# Fitting a nanobody to an isochorismatase-like protein

The surface this nanobody covers is mostly helical, with a small nonpolar patch bordered by arginines and acidic side chains, and loops at its edge. It belongs to an isochorismatase-like domain-containing protein from Actinomycetota.

Target sequence: MAPPAPPTTSHSRRHGQTEEASVVSELLVVVDMQNGFIRQGNLASDRCLAVLPAVRREVDEALAAGRRVLFTADTHEIDDAEFAVFPEHCLRGTPEADLVDELLPLLVRDDVVLLRKRRYSALFETEMEGHLHRFGIDSVRICGVCTDICVLHTTADLRNRDFPVTVAVQATGTFDGPGHPADAVQESSLMHIQRVLGARLDHG

Starting nanobody: QVQLVESGGGLVQVGGSLRLSCVVSGSISDYNIMGWYRQAPGKRREMVADIFNPDNTYYAGSVKGRFTISRDNAKKTSYLQMNNVKPEDTGVYYCRLVDNTIYWGQGTQVTVSS

Predicted structure:
């Protein structure tokens, strides 16, 4: 039985590339940090607002390290079938669908991409896989909201495609609602993400 | 424990100026959002201004151009400079901090008199 591949070999290769090349193969995916989940409308949540500073830190650190950032934006038409499950939110062309003001100005940057989606997973019927290929991405760091919905479903689709995924735990959150206590849902979802989906949790 | 203490409220004449301060005590992360909200009698609390850094500020439409939010990170303090005040600016002004959760101050009264 050969011993497991030495962690130092894999870790050395990754560490050796990050400073000199400025080209980094990890993509930061920031899920749905939009007005409709943070500050206004039917789904606005203080729990989601509370993670915004940590999300901004993740973005600043990724950009400073020469990594690309992809923002997802939940975007719906007025007659979307999802509204049988959730109230109307993030309608195309409304302020709810825009990124929060703390993040929106970053969209002018060449190393920042906006991906609109109409469902939980950022890979469902989007250009996400095309971006991963085009940018030469071999691993994903993910943050944003909500941990048990769009973060979880996006992680699941990435893991189904064998992409390594790291979740920036402090930069994820979910909401309080009937039958949906945020702290318990957060913990259960992170356990599922780690143990079932095989993502790594970075607690900071 | 994180606590927020507002100061600088009081009486100000229409068209005048007033500066509010909010000092945060306790341990907070380097990445946080400071803000000011207000509540007039019989009305809901409304956002006035938020600040992450000097290049990233947000204002309610009713105060844009008249109020300026700023912060001093070394002092863990936010400031709301209120210029050209109007009667509708009367209310209790609350400091708010977003740092893993949301913290509120107890409020400071601003009264605009003619």
């Amino acid at each position: 039985m050969a011993p497991p591949a030495p962690p130092t070999t894999s870790h050395s290769r990754r560490h050796g590339q990050t400073e000199e090349a400025s080209v980094v193969s990890e993509l930061l995916v920031v899920v749905d940090m939009q007005n409709g989940f943070i500050r206004q409308g039917n789904l606005a949540s203080d729990r989601c607002l509370a993670v915004l500073p940590a999300v901004r830190r993740e973005v600043d650190e990724a950009l400073a390290a020469g990594r690309r950032v992809l923002f997802t934006a939940d975007t719906h038409e007025i007659d979307d079938a999802e509204f049988a499950v959730f109230p109307e939110h993030c309608l195309r062309g409304t302020p709810e669908a825009d990124l929060v003001d703390e993040l929106l100005p970053l969209l002018v940057r060449d190393d920042v991409v906006l991906l609109r989606k109409r469902r939980y997973s950022a890979l469902f019927e989007t250009e996400m896989e095309g971006h991963l290929h085009r940018f030469g991405i071999d691993s994903v760091r993910i943050c944003g909201v909500c941990t048990d919905i769009c973060v979880l479903h996006t992680t699941a689709d990435l893991r189904n495609r064998d992409f390594p995924v790291t979740v920036a735990v402090q930069a994820t959150g979910t909401f309080d609602g009937p039958g949906h206590p945020a702290d318990a849902v957060q913990e259960s979802s992170l356990m599922h993400i780690q143990r079932v989906l095989g993502a790594r949790l970075d607690h900071g | 424990q994180v606590q927020l203490v507002e100061s600088g409220g009081g009486l100000v004449q229409v068209g005048g100026s007033l500066r509010l301060s909010c000092v945060v005590s306790g341990s907070i992360s380097d990445y946080n959002i400071m803000g000011w909200y207000r509540q007039a009698p019989g009305k809901r609390r409304e956002m006035v201004a938020d600040i992450f850094n000097p290049d990233n500020t947000y204002y309610a439409g009713s105060v844009k151009g008249r109020f300026t939010i700023s912060r001093d990170n070394a002092k863990k303090t936010s400031y709301l400079q209120m210029n050209n005040v109007k009667p509708e600016d009367t209310g209790v002004y609350y400091c708010r901090l977003v740092d893993n959760t949301i913290y509120w101050g107890q409020g400071t009264q601003v009264t605009v008199s003619s």

Residues are numbered sequentially along each chain, not by an antibody scheme. On the target, Leu49, Ala50 and Pro53 form the nonpolar patch. The helices also present Arg39, Asp46, Arg56, Arg57 and Asp60, while loops supply Asp101, Glu102 and Gln170. All structures and binding changes here are computed predictions, unconfirmed by measurement.

## 1. R96S and V98R

The R96S and V98R pair is predicted to reduce affinity sharply relative to the starting nanobody. In the binder's third binding loop, CDR3, Val98 rests on the target's Leu49, Ala50 and Pro53, and Arg96 lies near the like-charged target Arg39. The variant has no reliable bound pose. Serine could relieve repulsion while the new arginine forces charge onto a nonpolar patch, but their effects cannot be separated. Neither is kept.

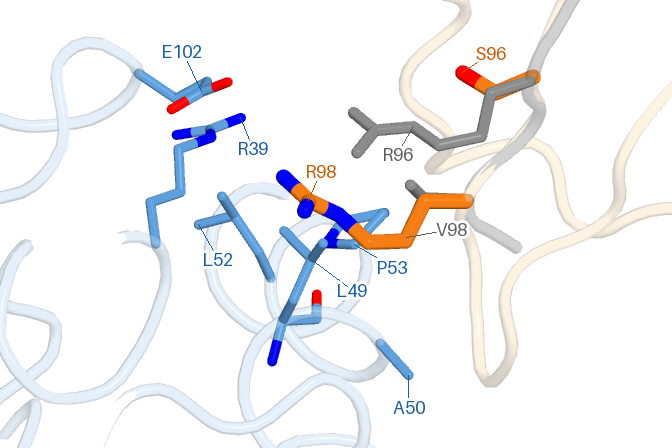
V98R and R96S laid onto the earlier pose near target Arg39, Leu49, Ala50 and Pro53, with old side chains gray, new ones orange and target residues blue. Throughout, dashed lines are the polar contacts of just the one model drawn; the text goes by what most predictions agree on, which may be fewer bonds.

## 2. F52Y

With F52Y, the binder is predicted to grip the target far worse. Phe52, in CDR2, lies against the target's Arg56, whereas the tyrosine variant cannot be placed with confidence. Tyrosine adds only a hydroxyl, so this site may lack the room or the hydrogen-bond partner that the group needs. The starting design stays.

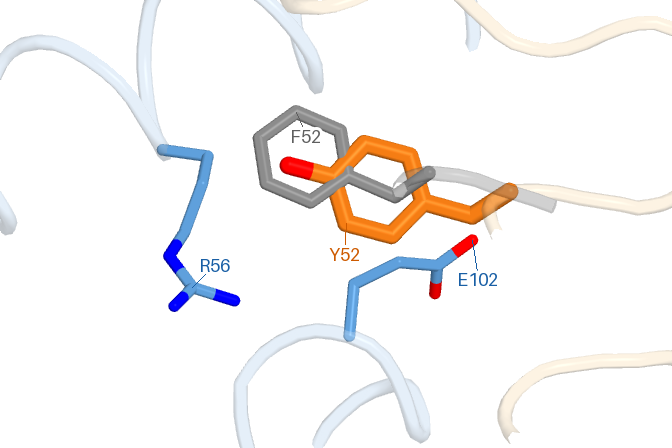
F52Y beside target Arg56 and Glu102.

## 3. Y31D

With Y31D present, the binder's hold is expected to loosen greatly. Tyr31, in CDR1, spreads across the target's Pro53, Arg56, Arg57 and Asp60, and hydrogen-bonds to Asp60. Aspartate might seem a good match for the arginines, but it yields no dependable pose. It probably gives up the ring's broad packing while bringing negative charge close to Asp60. The binder keeps Tyr31.

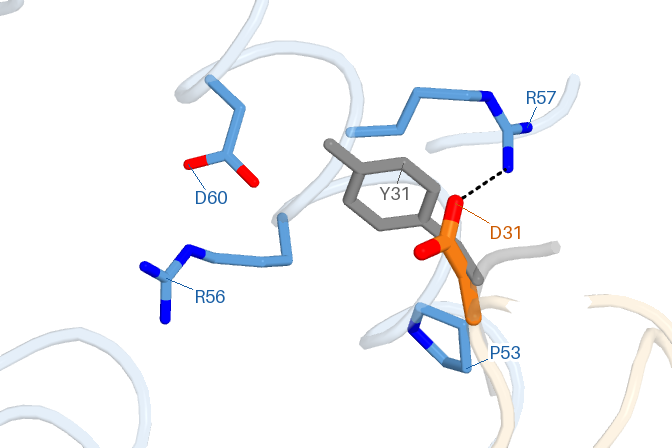
Y31D with target Pro53, Arg56, Arg57 and Asp60.

## 4. V98L

In the modelled complex, V98L is a strongly affinity-reducing substitution. The binder's Val98 sits on the target's Leu49, Ala50 and Pro53, and with leucine the docking becomes uncertain. Both side chains are nonpolar, which points to shape: the space may suit compact valine and exclude anything longer, including the arginine tried earlier. Valine stays.

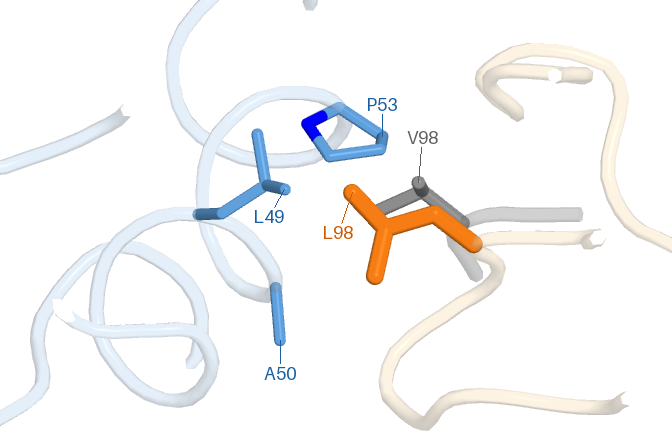
V98L against target Leu49, Ala50 and Pro53.

## 5. Y58F

With Y58F, the nanobody is predicted to grip better. This CDR2 ring leans on the target's Asp101 with or without its hydroxyl, and elsewhere the binder's Asp30 gains a salt bridge to target Arg57. The hydroxyl appears dispensable, though the local contacts do not explain the gain. Y58F is carried forward in the best design so far.

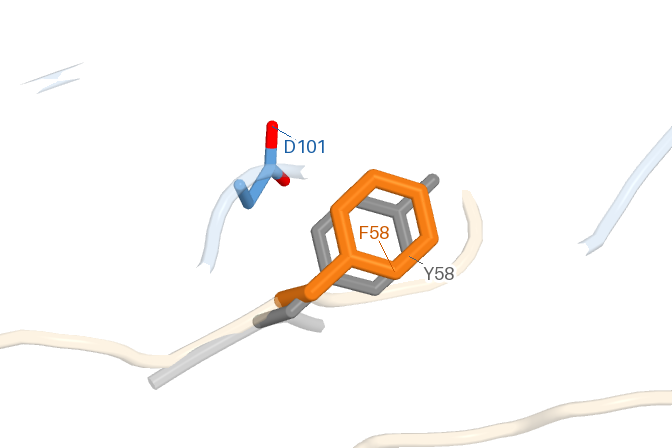
Y58F next to target Asp101.

## 6. N56F

Once N56F is added, the computed hold on the target loosens. The binder's Asn56, in CDR2, hydrogen-bonds to the backbone of target Asp101 and rests against Glu102. Phenylalanine instead meets target Arg56 and Pro105. The binder's Phe58 picks up packing against Glu102, but its Ser29 loses a hydrogen bond to target Arg57. The new packing apparently fails to repay the lost polar contacts, and N56F is dropped.

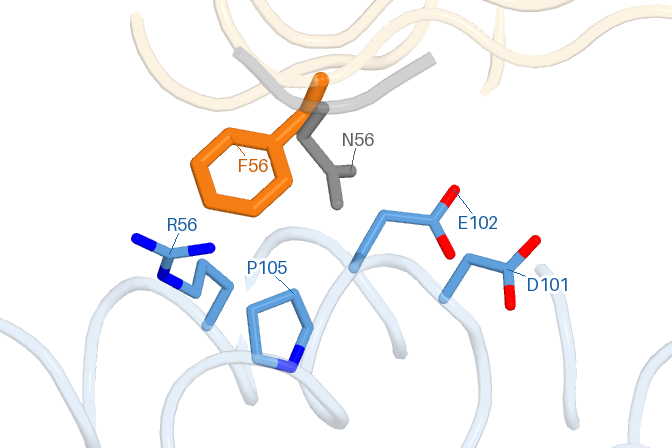
N56F among target Arg56, Asp101, Glu102 and Pro105.

## 7. I102W

I102W is predicted to lower affinity by a large margin. The binder's Ile102, in CDR3, nestles against the target's Asp46 and Leu49. No trustworthy pose emerges with tryptophan, whose rigid double ring may be too bulky to fit against this helix. Isoleucine is retained.

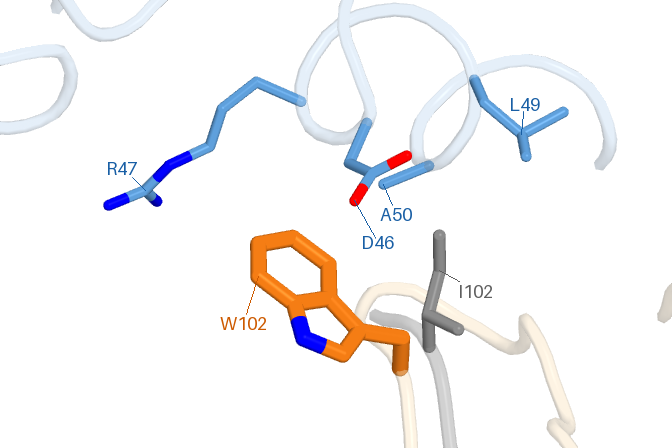
I102W near target Asp46, Arg47, Leu49 and Ala50.

## 8. F52L

With F52L, the modelled grip is far weaker. In the best design so far, the binder's Phe52 contacts target Arg56 and Glu102, while the leucine variant has no well-defined placement. A flat aromatic face can lie along an arginine in a way leucine cannot. Together with F52Y, this suggests a site that favors a ring without a polar tip. Phe52 remains.

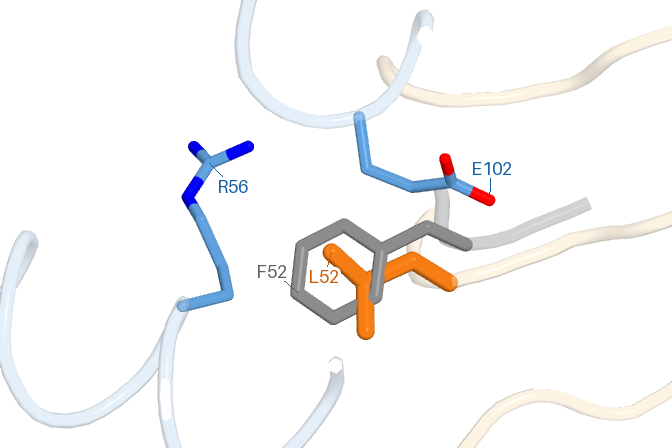
F52L alongside target Arg56 and Glu102.

## 9. T57A and F58H

Provided T57A and F58H are both present, the binder's hold is predicted to tighten greatly. In CDR2, Thr57 only grazes the target's Asp101, and alanine makes no lasting contact. His58 hydrogen-bonds to Asp101, where phenylalanine simply rested against it. Elsewhere, binder Ile33 leaves target Glu102, and binder Arg96 is no longer close to the like-charged target Arg39.

A ring that can donate a hydrogen bond plausibly suits this acidic loop, but neither substitution is tested alone, so they share the credit. Both join the best design so far.

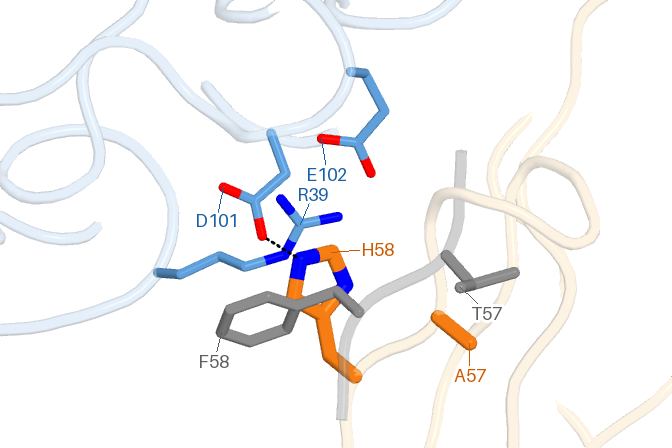
F58H and T57A with target Arg39, Asp101 and Glu102.

## 10. D30T and Y31F

Together, D30T and Y31F cause a large drop in predicted affinity. In CDR1, Asp30 now only brushes target Arg57, while Tyr31 still covers the helix and hydrogen-bonds to target Asp60. The variant cannot be docked reliably. Phenylalanine lacks the hydroxyl for that bond, a plausible cost, although the threonine may also contribute. Both are discarded.

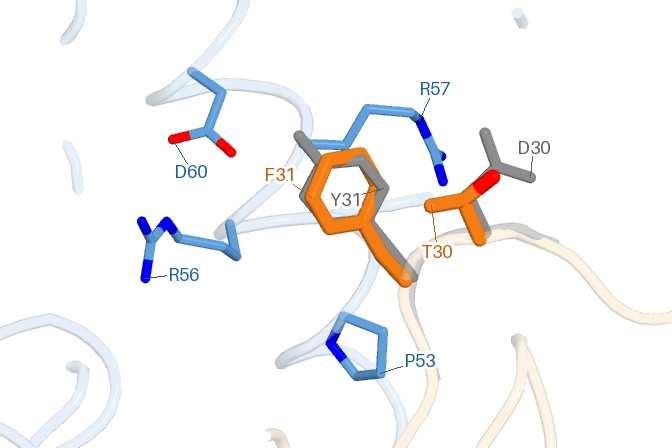
Y31F and D30T facing target Pro53, Arg56, Arg57 and Asp60.

## 11. R96E

With R96E, the binder is expected to grip less well. Its Arg96 lightly touches target Asp46 and Leu49, whereas glutamate keeps only a glancing contact with Leu49. Such faint contacts explain little, but swapping positive charge for negative near Asp46 could be unfavorable even without close packing. Arg96 stays.

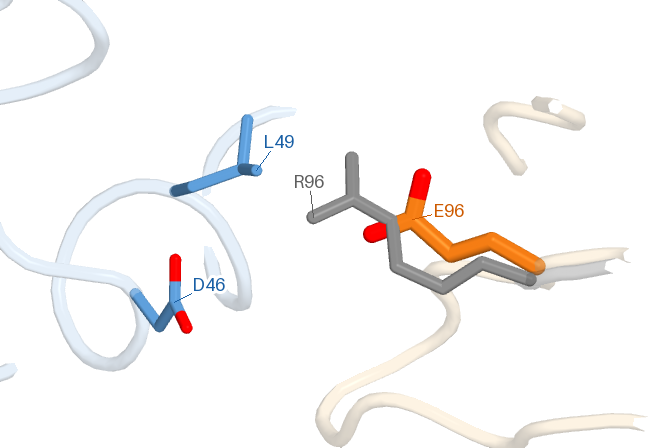
R96E near target Asp46 and Leu49.

## 12. D30N and I33V

With D30N and I33V in place, the predicted hold loosens markedly. In CDR1, Asn30 loses the faint touch that aspartate had on target Arg57. The binder's Ile33 packs against target Leu52 and Pro53, but valine, a carbon shorter, only skims Arg39 and Pro53. Binder His58 gains packing against target Arg39. Poorer nonpolar filling and the lost negative charge could both matter, and neither substitution is kept.

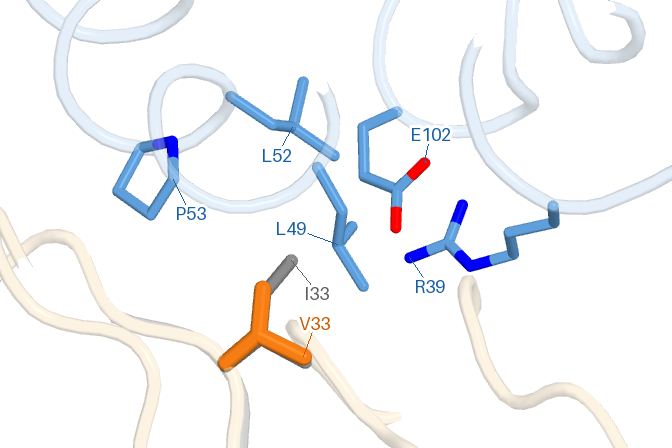
I33V with target Arg39, Leu49, Leu52, Pro53 and Glu102.

## 13. N100W and I102K

For the modelled complex, N100W with I102K is a strongly affinity-reducing change. In CDR3, Asn100 sits at the fringe of target Ala50, Ala54 and Gln170, and Ile102 lies against target Asp46. Lysine could in principle pair with that aspartate, but no convincing pose results. The tryptophan's bulk, the loss of isoleucine's packing, or both may be responsible. The pair is set aside.

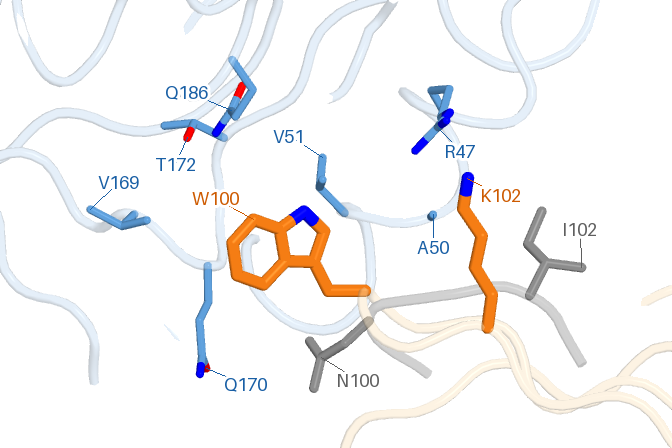
N100W and I102K amid target residues including Arg47, Ala50 and Gln170.

## 14. I33L

With I33L, the binder is predicted to grip the target better. This CDR1 side chain keeps its size but branches farther from the backbone, and its contacts move from target Leu52 and Pro53 to Leu49 and Pro53. The binder's framework residue Tyr37 gains packing and a hydrogen bond with target Asp46, and binder Phe52 now reaches Pro53.

In exchange, binder Asn56 loses its bond to the target's Asp101 backbone, and binder Val98 and Ile102 stop packing against target Leu49 and Asp46, respectively. Leucine seems to let the whole interface settle more favorably. It becomes part of the best design so far.

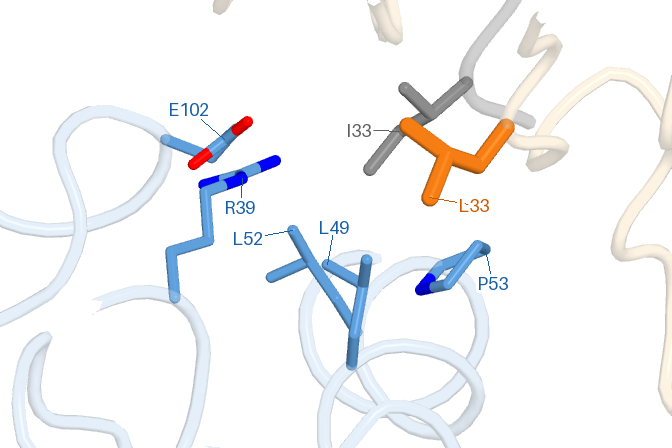
I33L among target Arg39, Leu49, Leu52, Pro53 and Glu102.

## 15. Y31W and N32S

When Y31W and N32S are present, the hold is expected to loosen. The binder's Trp31 reproduces tyrosine's contacts with target Pro53, Arg56, Arg57 and Asp60, including the hydrogen bond. Next door in CDR1, Ser32 loses asparagine's light touch on Pro53, and binder Phe52 also stops packing against that proline. Thinner coverage of Pro53 may explain the decline, though either substitution could cause it. Neither is adopted.

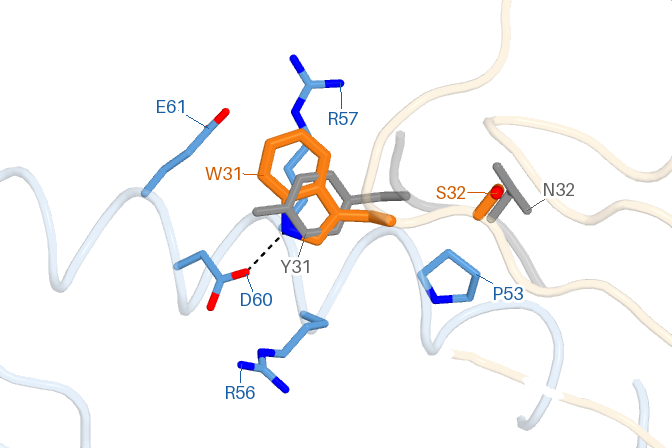
Y31W and N32S by target Pro53, Arg56, Arg57, Asp60 and Glu61.

## 16. D50E

D50E is computed to reduce affinity steeply. The binder's Asp50, in CDR2, forms a salt bridge with target Arg39 while lying near the like-charged target Glu102. Glutamate keeps the bridge and escapes that neighbor, which looks attractive locally. However, binder Tyr37 loses its packing and hydrogen bond with target Asp46, and binder His58 loses a hydrogen bond to Arg39. The extra methylene probably disturbs the surrounding network. Aspartate is retained.

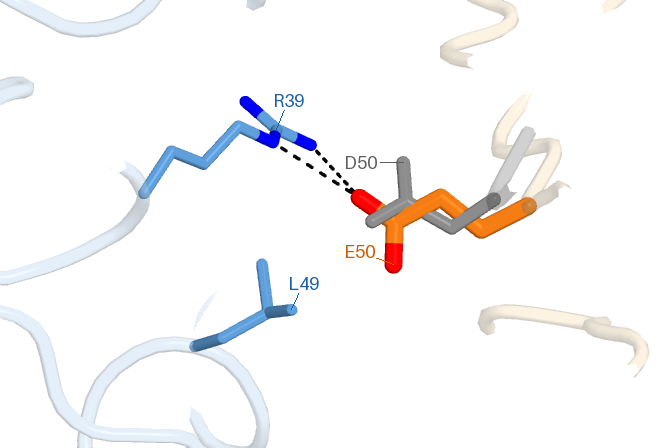
D50E beside target Arg39 and Leu49.

## 17. D99Y

With D99Y, the predicted grip weakens. Asp99, in CDR3, has no persistent target contact, and tyrosine only grazes target Ala50 and Pro53. The binder's Asn56, Val98 and Ile102 recover the contacts they gave up in design 14. Meanwhile, its Leu33 loses packing against target Leu49 and Pro53, and its Tyr37 loses the hydrogen bond to target Asp46. The substitution seems to undo much of that earlier rearrangement, and it is dropped.

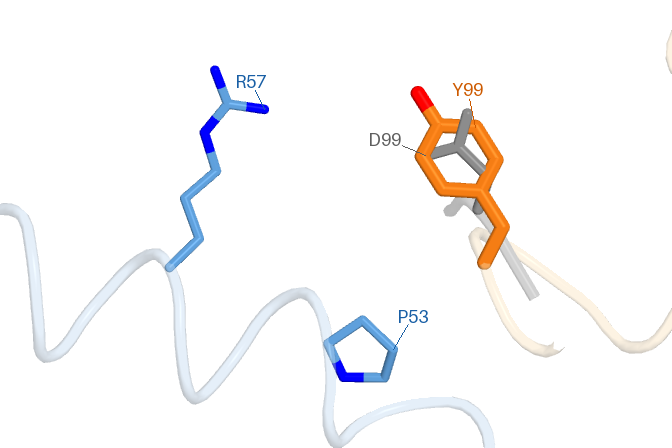
D99Y near target Pro53 and Arg57.

## 18. L33I and F52Y

With L33I and F52Y together, the modelled hold loosens greatly. The binder's Ile33 contacts target Leu52 in place of Leu49 and Pro53, while its Tyr52 keeps target Glu102 but loses Pro53 and Arg56. Binder Tyr37 also lets go of target Asp46.

The binder's Asn56 trades packing against Glu102 for its old bond to the target's Asp101 backbone, and binder His58 and Val98 gain packing against target Asp101 and Leu49, respectively. These gains apparently do not compensate, in line with the earlier single substitutions that favor Leu33 and Phe52. Both of those residues stay.

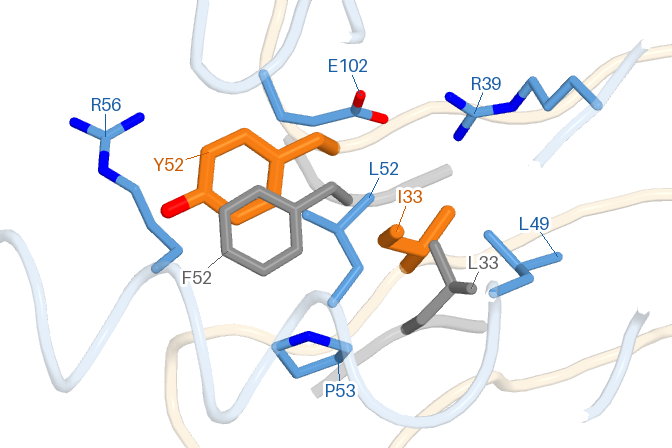
L33I and F52Y with target Leu49, Leu52, Pro53, Arg56 and Glu102.

## The final design

The best design overall is design 14, which carries I33L, T57A and Y58H relative to the start and is predicted to bind far better.

Final sequence: QVQLVESGGGLVQVGGSLRLSCVVSGSISDYNLMGWYRQAPGKRREMVADIFNPDNAHYAGSVKGRFTISRDNAKKTSYLQMNNVKPEDTGVYYCRLVDNTIYWGQGTQVTVSS

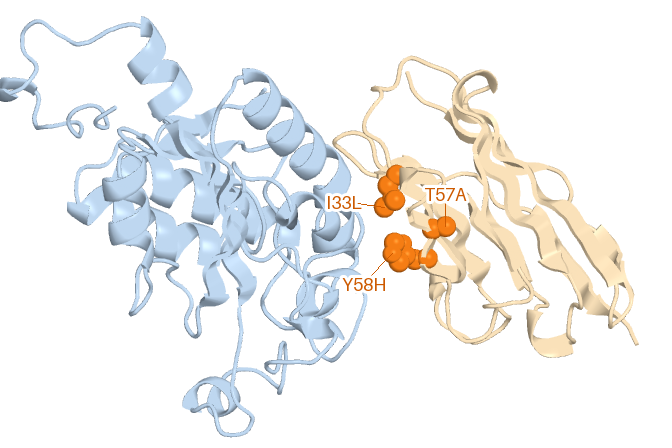
The final complex, with the target pale blue, the binder pale orange and side chains that differ from the start as orange spheres.

## What this target wants from a binder

The predictions favor closely fitted side chains around the target's Pro53, where the binder's Tyr31, Leu33, Phe52 and Val98 converge in a confidently modelled interface. Position 31 does best with tyrosine, whose ring covers the helix while its hydroxyl bonds to target Asp60. Among the residues tried, position 33 prefers leucine, position 52 a plain aromatic ring and position 98 compact valine.

Around that center, the predictions favor polar partners with suitable reach. The binder's Asp50 pairs with target Arg39, and its His58, introduced alongside Ala57, hydrogen-bonds to target Arg39 and Asp101. The target's Asp46 takes a hydrogen bond from binder Tyr37 and a salt bridge from binder Arg96, while target Arg57 bonds to binder Ser29.

The predictions argue against extra bulk at binder positions 56, 98, 99 and 102, negative charge at 31 or 96, and a longer acid at 50. Even conservative substitutions deserve caution on this surface, where an added hydroxyl or methylene can sharply reduce predicted affinity.